Q: A tryptophan sits on a loop of the target, in a nonpolar stretch with methionine, valine and proline. The target is ribosomal RNA large subunit methyltransferase H from a Paracoccaceae bacterium, and its partner is a 71-residue minibinder.

Target: MHIHICAVGRMKRGPTLDLCADYQQRFNRNGRLLGFKTINLIEIETKTKSDQEMEAQSLERLIPKGTTLIGLDEFGEQLNSTEFAHLLKDMREQNKSDLGFVIGGADGLSPKFKSSCTKLISFGRMVWPHMLVRVMLSEQLYRASTILLKSPYHRV

Starting binder: SEESELSEQDRAFLVRFAAQGLLDAEALRKRRPTPEQVREIIRRFRERAAEEGFNPLWAEVVVAYLESYLQ

Co-folded model of the target and the binder:
């Protein structure tokens, strides 16, 4: 199963990018044993904060057709690490070819884009900075891979 | 544990600090903190992070975010 991290905004060099890359690299190593392919990063750049619909259209053009979408939204379902790991496992067991996690820009995801998501999840009822959400997602993906490896029976 | 591992204690600290409105992106944009106020938030964050043994890699991520208001 291909996993896509789909985000508005390009991450600059620094500690945030380094930590994301480290988690994603660790996930990629474990993911080979679990039937997950290397994380594909889909980033778009925007020049205006009020262009939520253009951001959505740009993401839609780059996201592989038929991708199952999970949006990150402050009012989404809060999952613990075990529940998040089970979400990944369930998608793999349903033979989904592509799973995309979507992170909006400073103004969040458009209502239209959220309606196309299979699920909305949250890391809390506050507005996390979208770059911090990307680090949180990367950490949760890595942690999920460690949980699933402790139960490799579920993969085979 | 790996150096980049975010423990349950680290997660709880991050959530508690965020609950004070010091990391909430919308709250900070509305406040429009002065550079002095941002530096004070960074100093308080670093002090509390050190006292609680918060993950140092994640601490630098939080500081980098807060420093973005100085630019």
């Amino acid at each position: 199963m291909h996993i896509h991290i789909c985000a508005v905004g390009r991450m600059k060099r620094g500690p945030t990018l380094d930590l994301c890359a480290d988690y994603q690299q660790r996930f990629n190593r474990n993911g080979r044993l679990l039937g997950f392919k290397t994380i594909n990063l889909i980033e778009i750049e925007t020049k205006t904060k009020s262009d939520q619909e253009m951001e959505a259209q740009s993401l839609e053009r780059l996201i592989p057709k038929g991708t199952t979408l999970i949006g990150l939204d402050e009012f989404g379902e809060q999952l613990n690490s075990t529940e998040f790991a089970h979400l990944l496992k369930d998608m793999r067991e349903q033979n989904k070819s592509d799973l995309g996690f979507v992170i909006g820009g400073a103004d969040g995801l458009s209502p239209k884009f959220k309606s196309s998501c299979t699920k909305l999840i949250s890391f809390g009822r506050m507005v996390w900075p979208h770059m911090l959400v990307r680090v949180m997602l990367s950490e949760q993906l890595y942690r999920a891979s460690t949980i699933l490896l402790k139960s490799p029976y579920h993969r085979v | 544990s790996e150096e980049s591992e975010l423990s349950e204690q680290d997660r709880a600290f991050l959530v508690r600090f965020a609950a004070q409105g010091l990391l909430d992106a919308e709250a900070l944009r509305k406040r429009r903190p002065t550079p002095e106020q941002v530096r004070e938030i960074i100093r308080r964050f670093r002090e509390r992070a050190a006292e609680e043994g918060f993950n140092p890699l994640w601490a630098e991520v939080v500081v980098a975010y807060l420093e973005s208001y100085l630019q």

How do they meet?

A: Binder helices 1 and 2 lie against the target loop around that tryptophan, W128. Helix 4 rests on the target's helices, and the binder's N-terminal loop reaches target Y23 and R143. All structures and outcomes here are computed predictions, untested by experiment.

Q: Mutations are always in the binder, each set made on the running best. Would R11T+R29I+E60L lose grip on the target?

A: Yes, its predicted grip loosens sharply, and no reliable pose emerges. Binder R11, on helix 1, has a salt bridge with target E139 that threonine cannot replace. R29 only grazes target A106 and E60 rests on target P15, so the lost charge pair is a plausible cause.

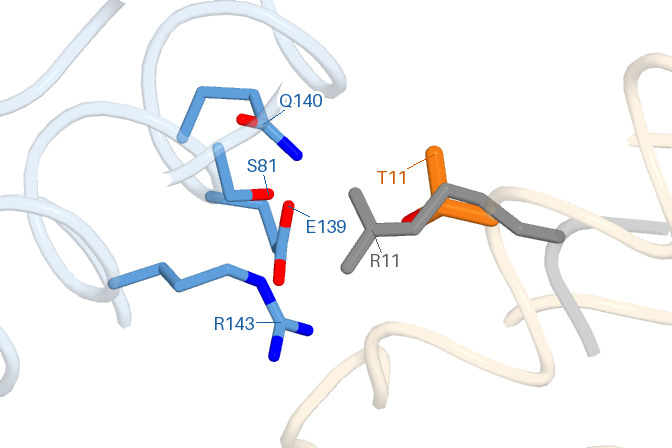
R11T near target E139 and R143, with the old side chain gray, the new one orange and target residues blue. Throughout, dashed lines are the polar contacts of just the one model drawn; the description keeps to bonds found in a majority of the models.

Q: Describe the change in predicted affinity from L6Y+E60L+V61N.

A: Predicted affinity falls steeply, with no dependable placement. Binder V61, on helix 4, packs against target P15, T16 and L19, a largely nonpolar patch where asparagine may lack hydrogen-bond partners. L6Y also enlarges a loop residue lying against target E139.

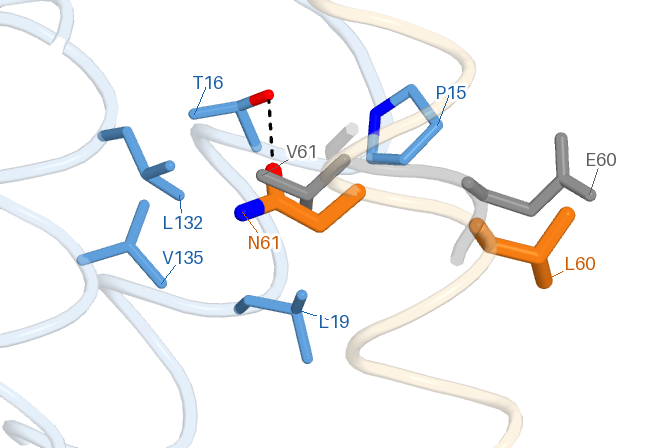
V61N and E60L beside target P15, T16 and L19.

Q: Which binds more tightly, E2L+R11F+E60K or the running best?

A: The running best, by a wide predicted margin. Binder F11 gives up the salt bridge and only brushes target F123, W128 and M136, probably a poor trade. K60 still rests on target P15, position 2 still has no lasting contact, and binder S4 stops packing against target Y23.

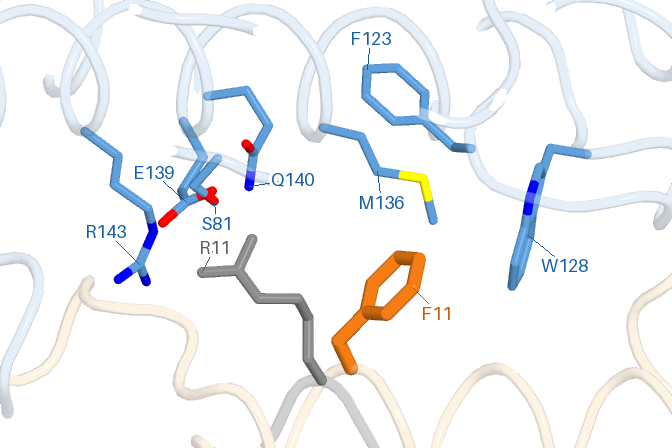
R11F among target F123, W128, M136 and E139.

Q: Does E5R+D24N+V61S bind better?

A: No, it is predicted to bind much worse, and its position is uncertain. Serine offers less nonpolar surface than valine to target L19, which may matter. The variant also alters binder D24, which hydrogen-bonds to the target's V127 backbone, and reverses the charge of binder E5, near target R143.

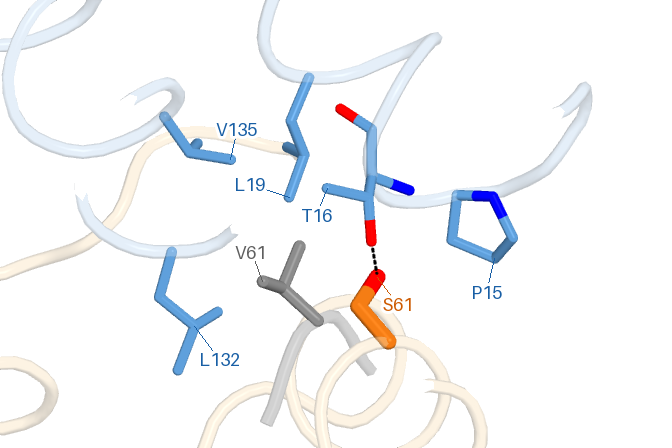
V61S facing target P15, T16 and L19.

Q: In your view, does E2N+E5W+W58F stick better?

A: No, predicted binding is far worse, without a credible pose. Binder W58, on helix 4, lies against target L19, Y23, L132, V135, M136 and E139, and hydrogen-bonds to Y23. Phenylalanine is smaller and lacks the ring NH. That looks costlier than changing positions 2 and 5, which contribute little contact.

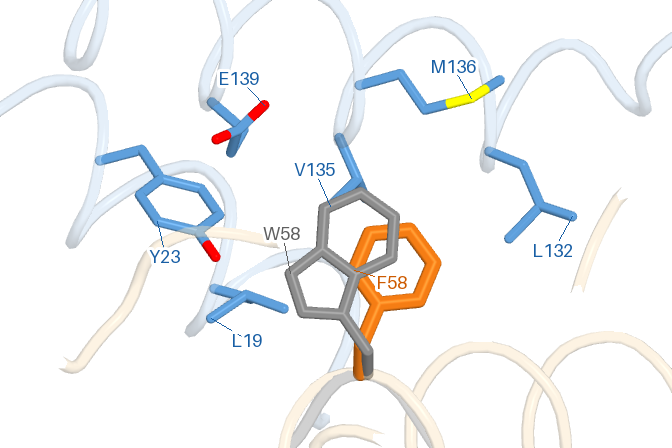
W58F amid target L19, Y23, V135 and M136.

Q: Does L14F+A25H+E60L compromise recognition?

A: Yes, predicted recognition suffers badly, and no pose is trustworthy. Binder A25, on helix 2, sits against target P129 and shares a backbone hydrogen bond with target V127, so histidine may be too bulky. L14F also changes a contact with target W128. E60L recurs, but never alone.

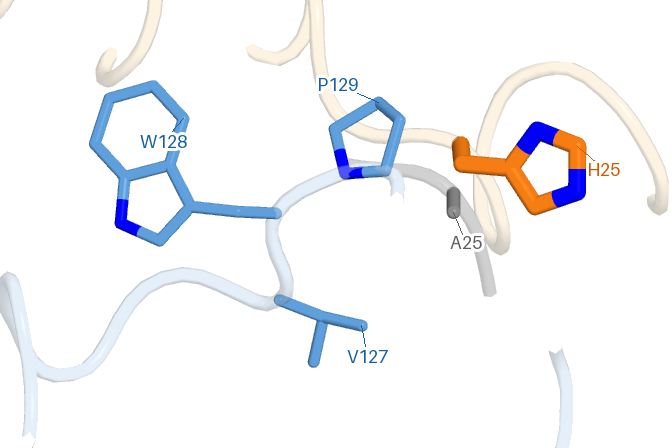
A25H beside target V127, W128 and P129.

Q: Would E2N+A18L+D24T lose grip?

A: No, its predicted grip stays about the same, and the starting design remains the running best. Binder L18 covers target M126 and W128 as alanine does, and N2 grazes target R26. T24 keeps target M126 but loses V127, as do binder A25's backbone bond and E26's packing. This edge seems to tolerate some rearrangement.

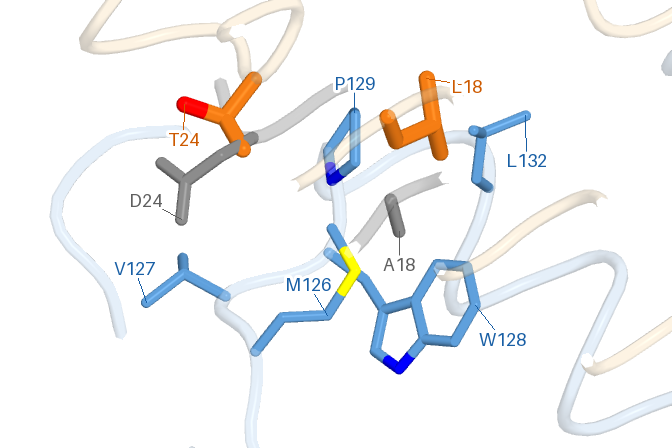
A18L and D24T near target M126, V127 and W128.

Q: How does predicted affinity change with S4M+L6K+A18M?

A: Predicted affinity holds roughly steady. Binder M4 leaves target D22 and Y23 for I147. K6 loses the leucine's contacts with target E139 and R143, but binder S7 hydrogen-bonds to both, perhaps compensating. M18 still lies on target M126 and W128. None of this is carried forward.

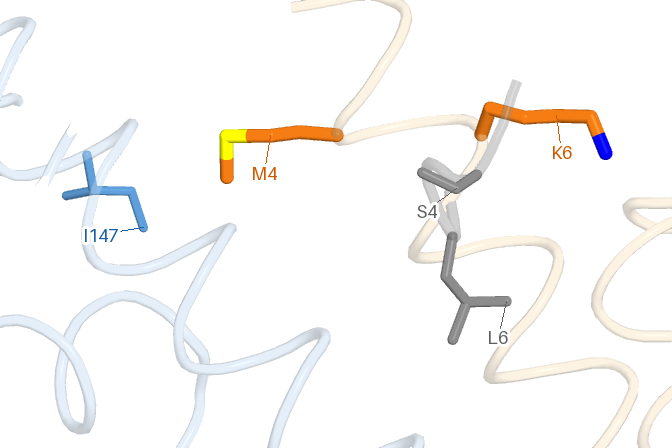
S4M and L6K with target I147, the old binder laid onto the new pose.

Q: Compare E5K+L6F+D24L with the running best: which binds more tightly?

A: The running best is predicted to be much tighter, and the variant has no convincing pose. Leucine at binder position 24 cannot make a side-chain hydrogen bond to target V127, though the threonine variant copes without it. Lysine near target R143 or a ring against target E139 might contribute, but the contacts leave the cause open.

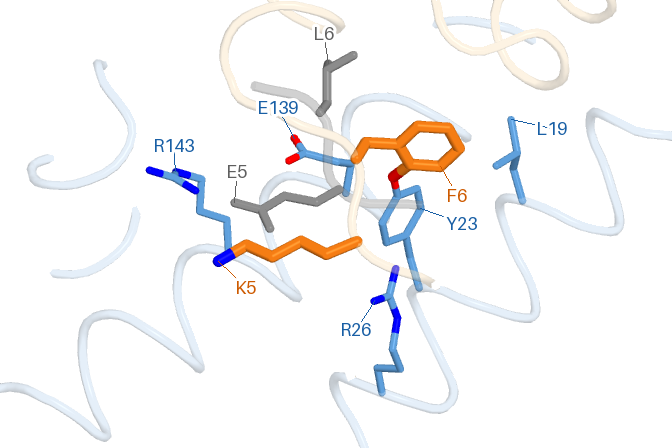
L6F and E5K near target Y23, E139 and R143.

Q: Does R11H+L14H+V61M bind better?

A: No, predicted binding is much weaker, with no reliable placement. Histidine is shorter than arginine and mostly neutral, so it probably cannot sustain the salt bridge to target E139. The variant also puts a polar ring by target W128 and a longer chain by target L19.

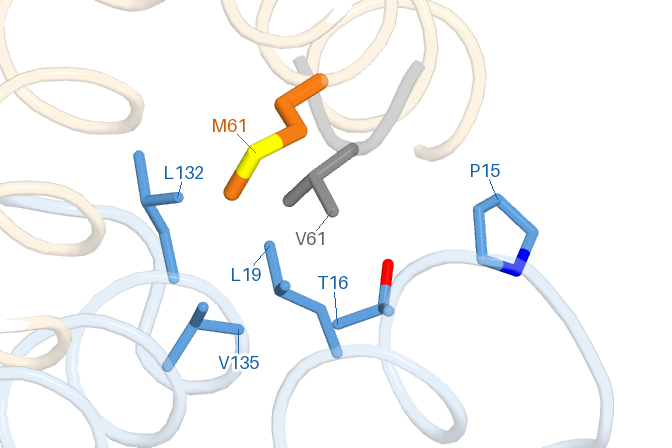
V61M near target P15, T16 and L19, the variant laid onto the earlier design's pose.

Q: Does S4V+F17M+L57K stick better?

A: Yes, predicted binding improves, and this becomes the running best. Binder V4 gives up serine's hydrogen bond to target D22, keeps its backbone bond to target Y23, and packs against target L19, Y23 and R26. That extra packing may explain the gain, though no mutation is isolated. K57 still touches target L19, and position 17 stays off the interface. Binder L23 takes over from L14 on target W128, and binder D24 loses its hydrogen bond.

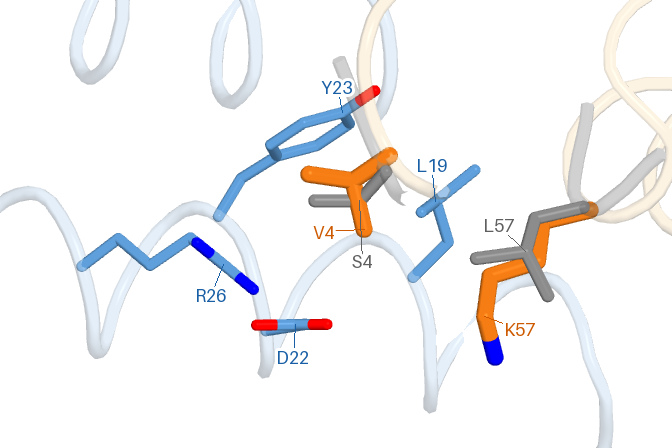
S4V and L57K beside target L19, D22, Y23 and R26.

Q: Does R16A+D24S+W58L compromise recognition?

A: Yes, predicted recognition is severely compromised, leaving no dependable pose. Binder R16 has no lasting contact, and D24 now only skims target V127. Suspicion therefore falls on W58L, since leucine can neither match the tryptophan's broad surface nor hydrogen-bond to target Y23.

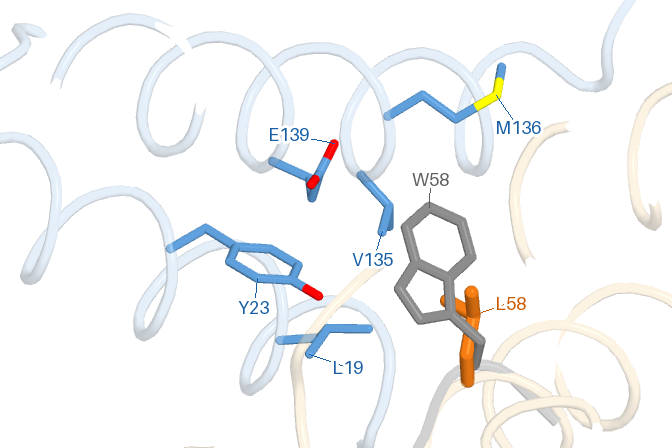
W58L amid target L19, Y23, V135 and M136.

Q: Would R11F+A25V+K57Y lose grip?

A: Yes, its predicted grip loosens greatly, and the pose is unresolved. The salt bridge partner for target E139 is removed again. Larger side chains also appear beside target V127 and P129, at binder position 25, and beside target L19, at 57, so crowding could add to the loss.

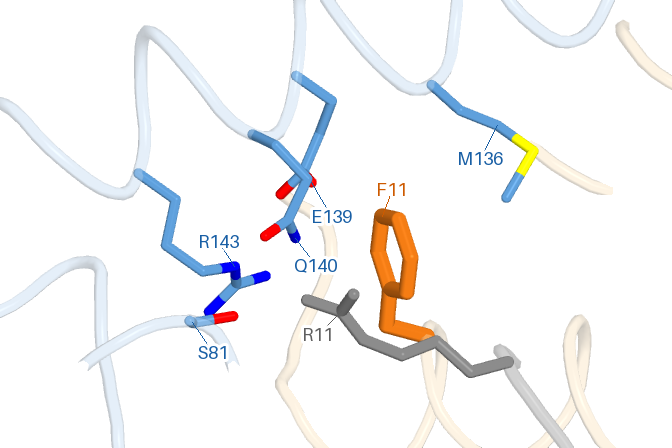
R11F near target M136, E139 and R143.

Q: What happens to predicted affinity with Q20R+R48K+V62I?

A: Predicted affinity barely moves, so the running best stays. Binder positions 20 and 48, on helices 1 and 3, have no lasting target contact before or after. I62, on helix 4, newly reaches target L132, without evident benefit.

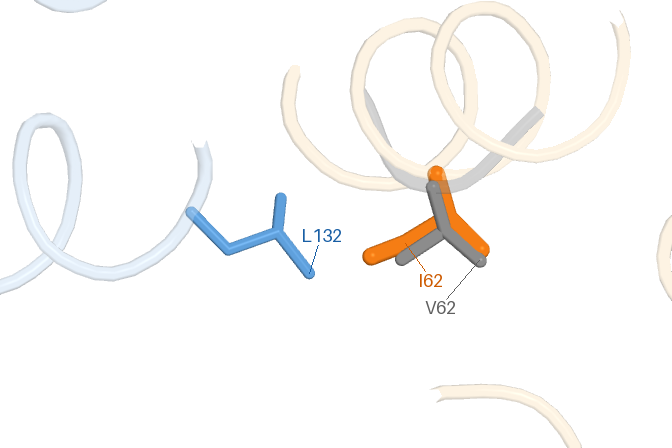
V62I beside target L132.

Q: Which binds more tightly, R11E+V61L+Y65H or the running best?

A: The running best, by far in the prediction, and the variant lacks a credible pose. Glutamate at binder position 11 would face a like charge in target E139. Leucine also reshapes the contact with target T16 and L19, and histidine replaces the tyrosine resting on target P129.

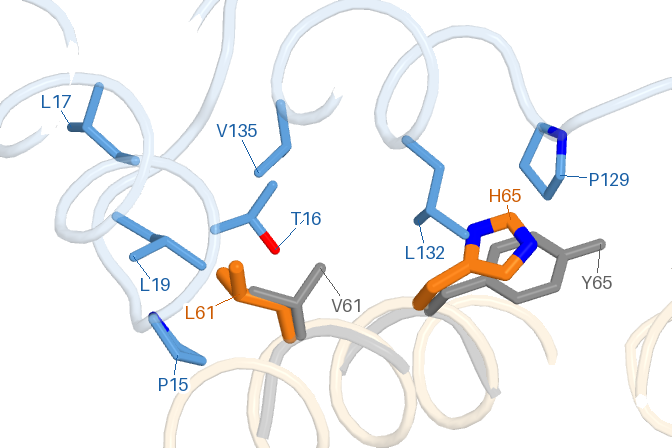
V61L and Y65H near target T16, L19 and P129, the variant laid onto the earlier design's pose.

Q: Does V15Y+E26V+Y65V bind better?

A: Yes, predicted binding goes up, making this the running best. On helix 1, binder V15 only grazes target M126 and W128, whereas Y15 packs against both and against target F123, whose backbone it hydrogen-bonds. Tyrosine suits a nonpolar patch with a backbone partner at its edge. V26 settles on target V127, and V65 touches target L132 as well as P129.

Binder A25, R29 and V61 gain packing on target V127, A106 and V135 respectively, while binder L23 and K57 lose their contacts. Y15 looks important, but the three mutations share the credit.

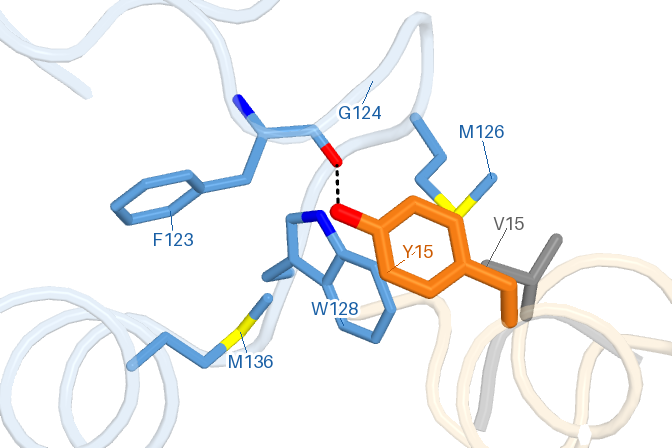
V15Y among target F123, M126 and W128.

Q: Does E2Q+L14V+R29F stick better?

A: No, predicted binding is far worse, with no trustworthy placement. In the running best, binder R29, on helix 2, packs against target A106 and forms a salt bridge with target D107, which phenylalanine cannot do. Binder L14 is back on target W128, and valine may fall short of it. Position 2 has no steady contact to lose.

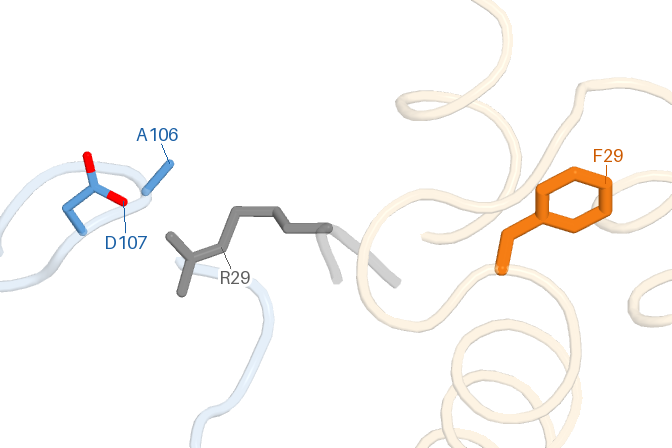
R29F beside target A106 and D107, the variant laid onto the earlier design's pose.

Q: Does L6W+Y15V+E60F compromise recognition?

A: Yes, predicted recognition is much poorer. Binder V15 retains only target W128, losing M126 and F123. W6 keeps the leucine's contacts with target E139 and R143, and F60 stays on target P15. However, binder R11 loses its salt bridge and V4 stops packing on target Y23, so the drop cannot be assigned to the tyrosine alone.

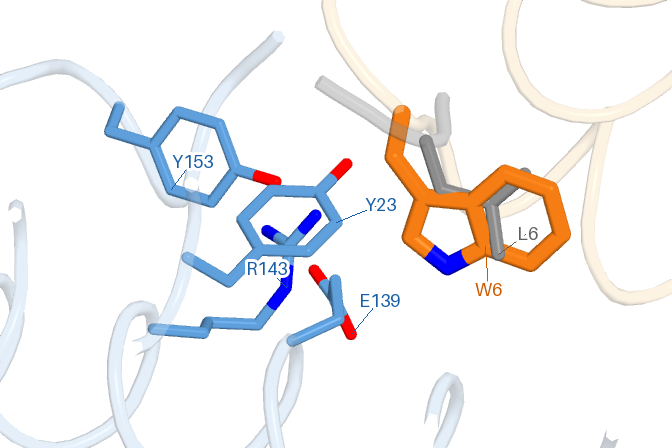
L6W near target Y23, E139 and R143.

Q: Would E5R+L6M+V61I lose grip?

A: Yes, its predicted grip loosens greatly. Binder I61 keeps valine's contacts, and M6 keeps leucine's while adding a backbone bond to target Y153. R5 also bonds to Y153 and packs against it, but comes close to the like charge of target R155. Binder R11 loses its salt bridge to target E139. Those electrostatic costs may outweigh the added contacts.

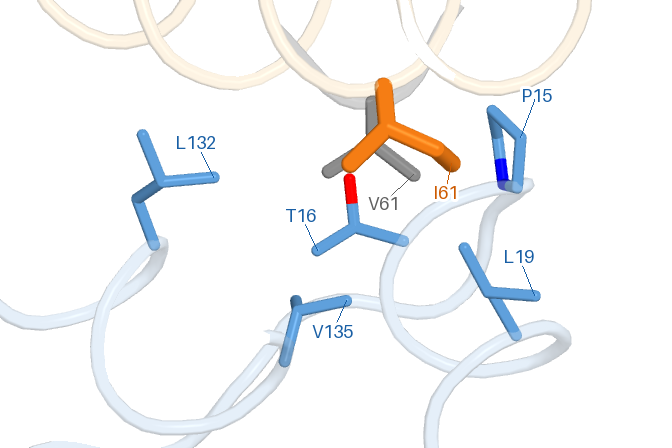
V61I facing target P15, T16, L19 and V135.

Q: Which design comes out best overall?

A: The one carrying S4V+V15Y+F17M+E26V+L57K+Y65V. It has a confidently modelled interface and is predicted to bind better than the start.

Final binder: SEEVELSEQDRAFLYRMAAQGLLDAVALRKRRPTPEQVREIIRRFRERAAEEGFNPKWAEVVVAVLESYLQ

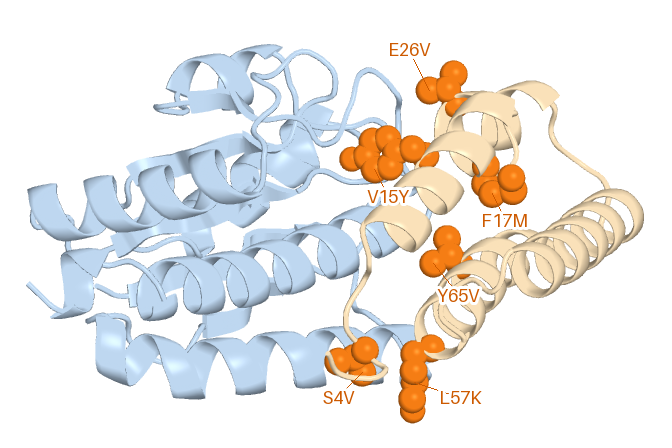
The whole final complex, with the target pale blue, the binder pale orange and side chains that differ from the start as orange spheres.

Q: What does this target want from a binder?

A: The predictions favor tryptophan at binder position 58, spanning the target's helices and bonding to its Y23, with compact valine at 61 against target L19. They favor arginine at 11 for target E139 and at 29 for target D107. Around the target's W128 loop, they favor leucine at 14, tyrosine at 15, alanine at 25 and valines at 26 and 65. Valine at 4 suits target Y23, while 18 tolerates larger nonpolar side chains.

They disfavor shrinking binder W58, making position 61 polar or larger, enlarging 25, and disturbing R11's salt bridge, even indirectly. Every variant replacing binder E60 also fares badly, for reasons its contacts do not explain. Because mutations always come in groups, each of these preferences is an inference.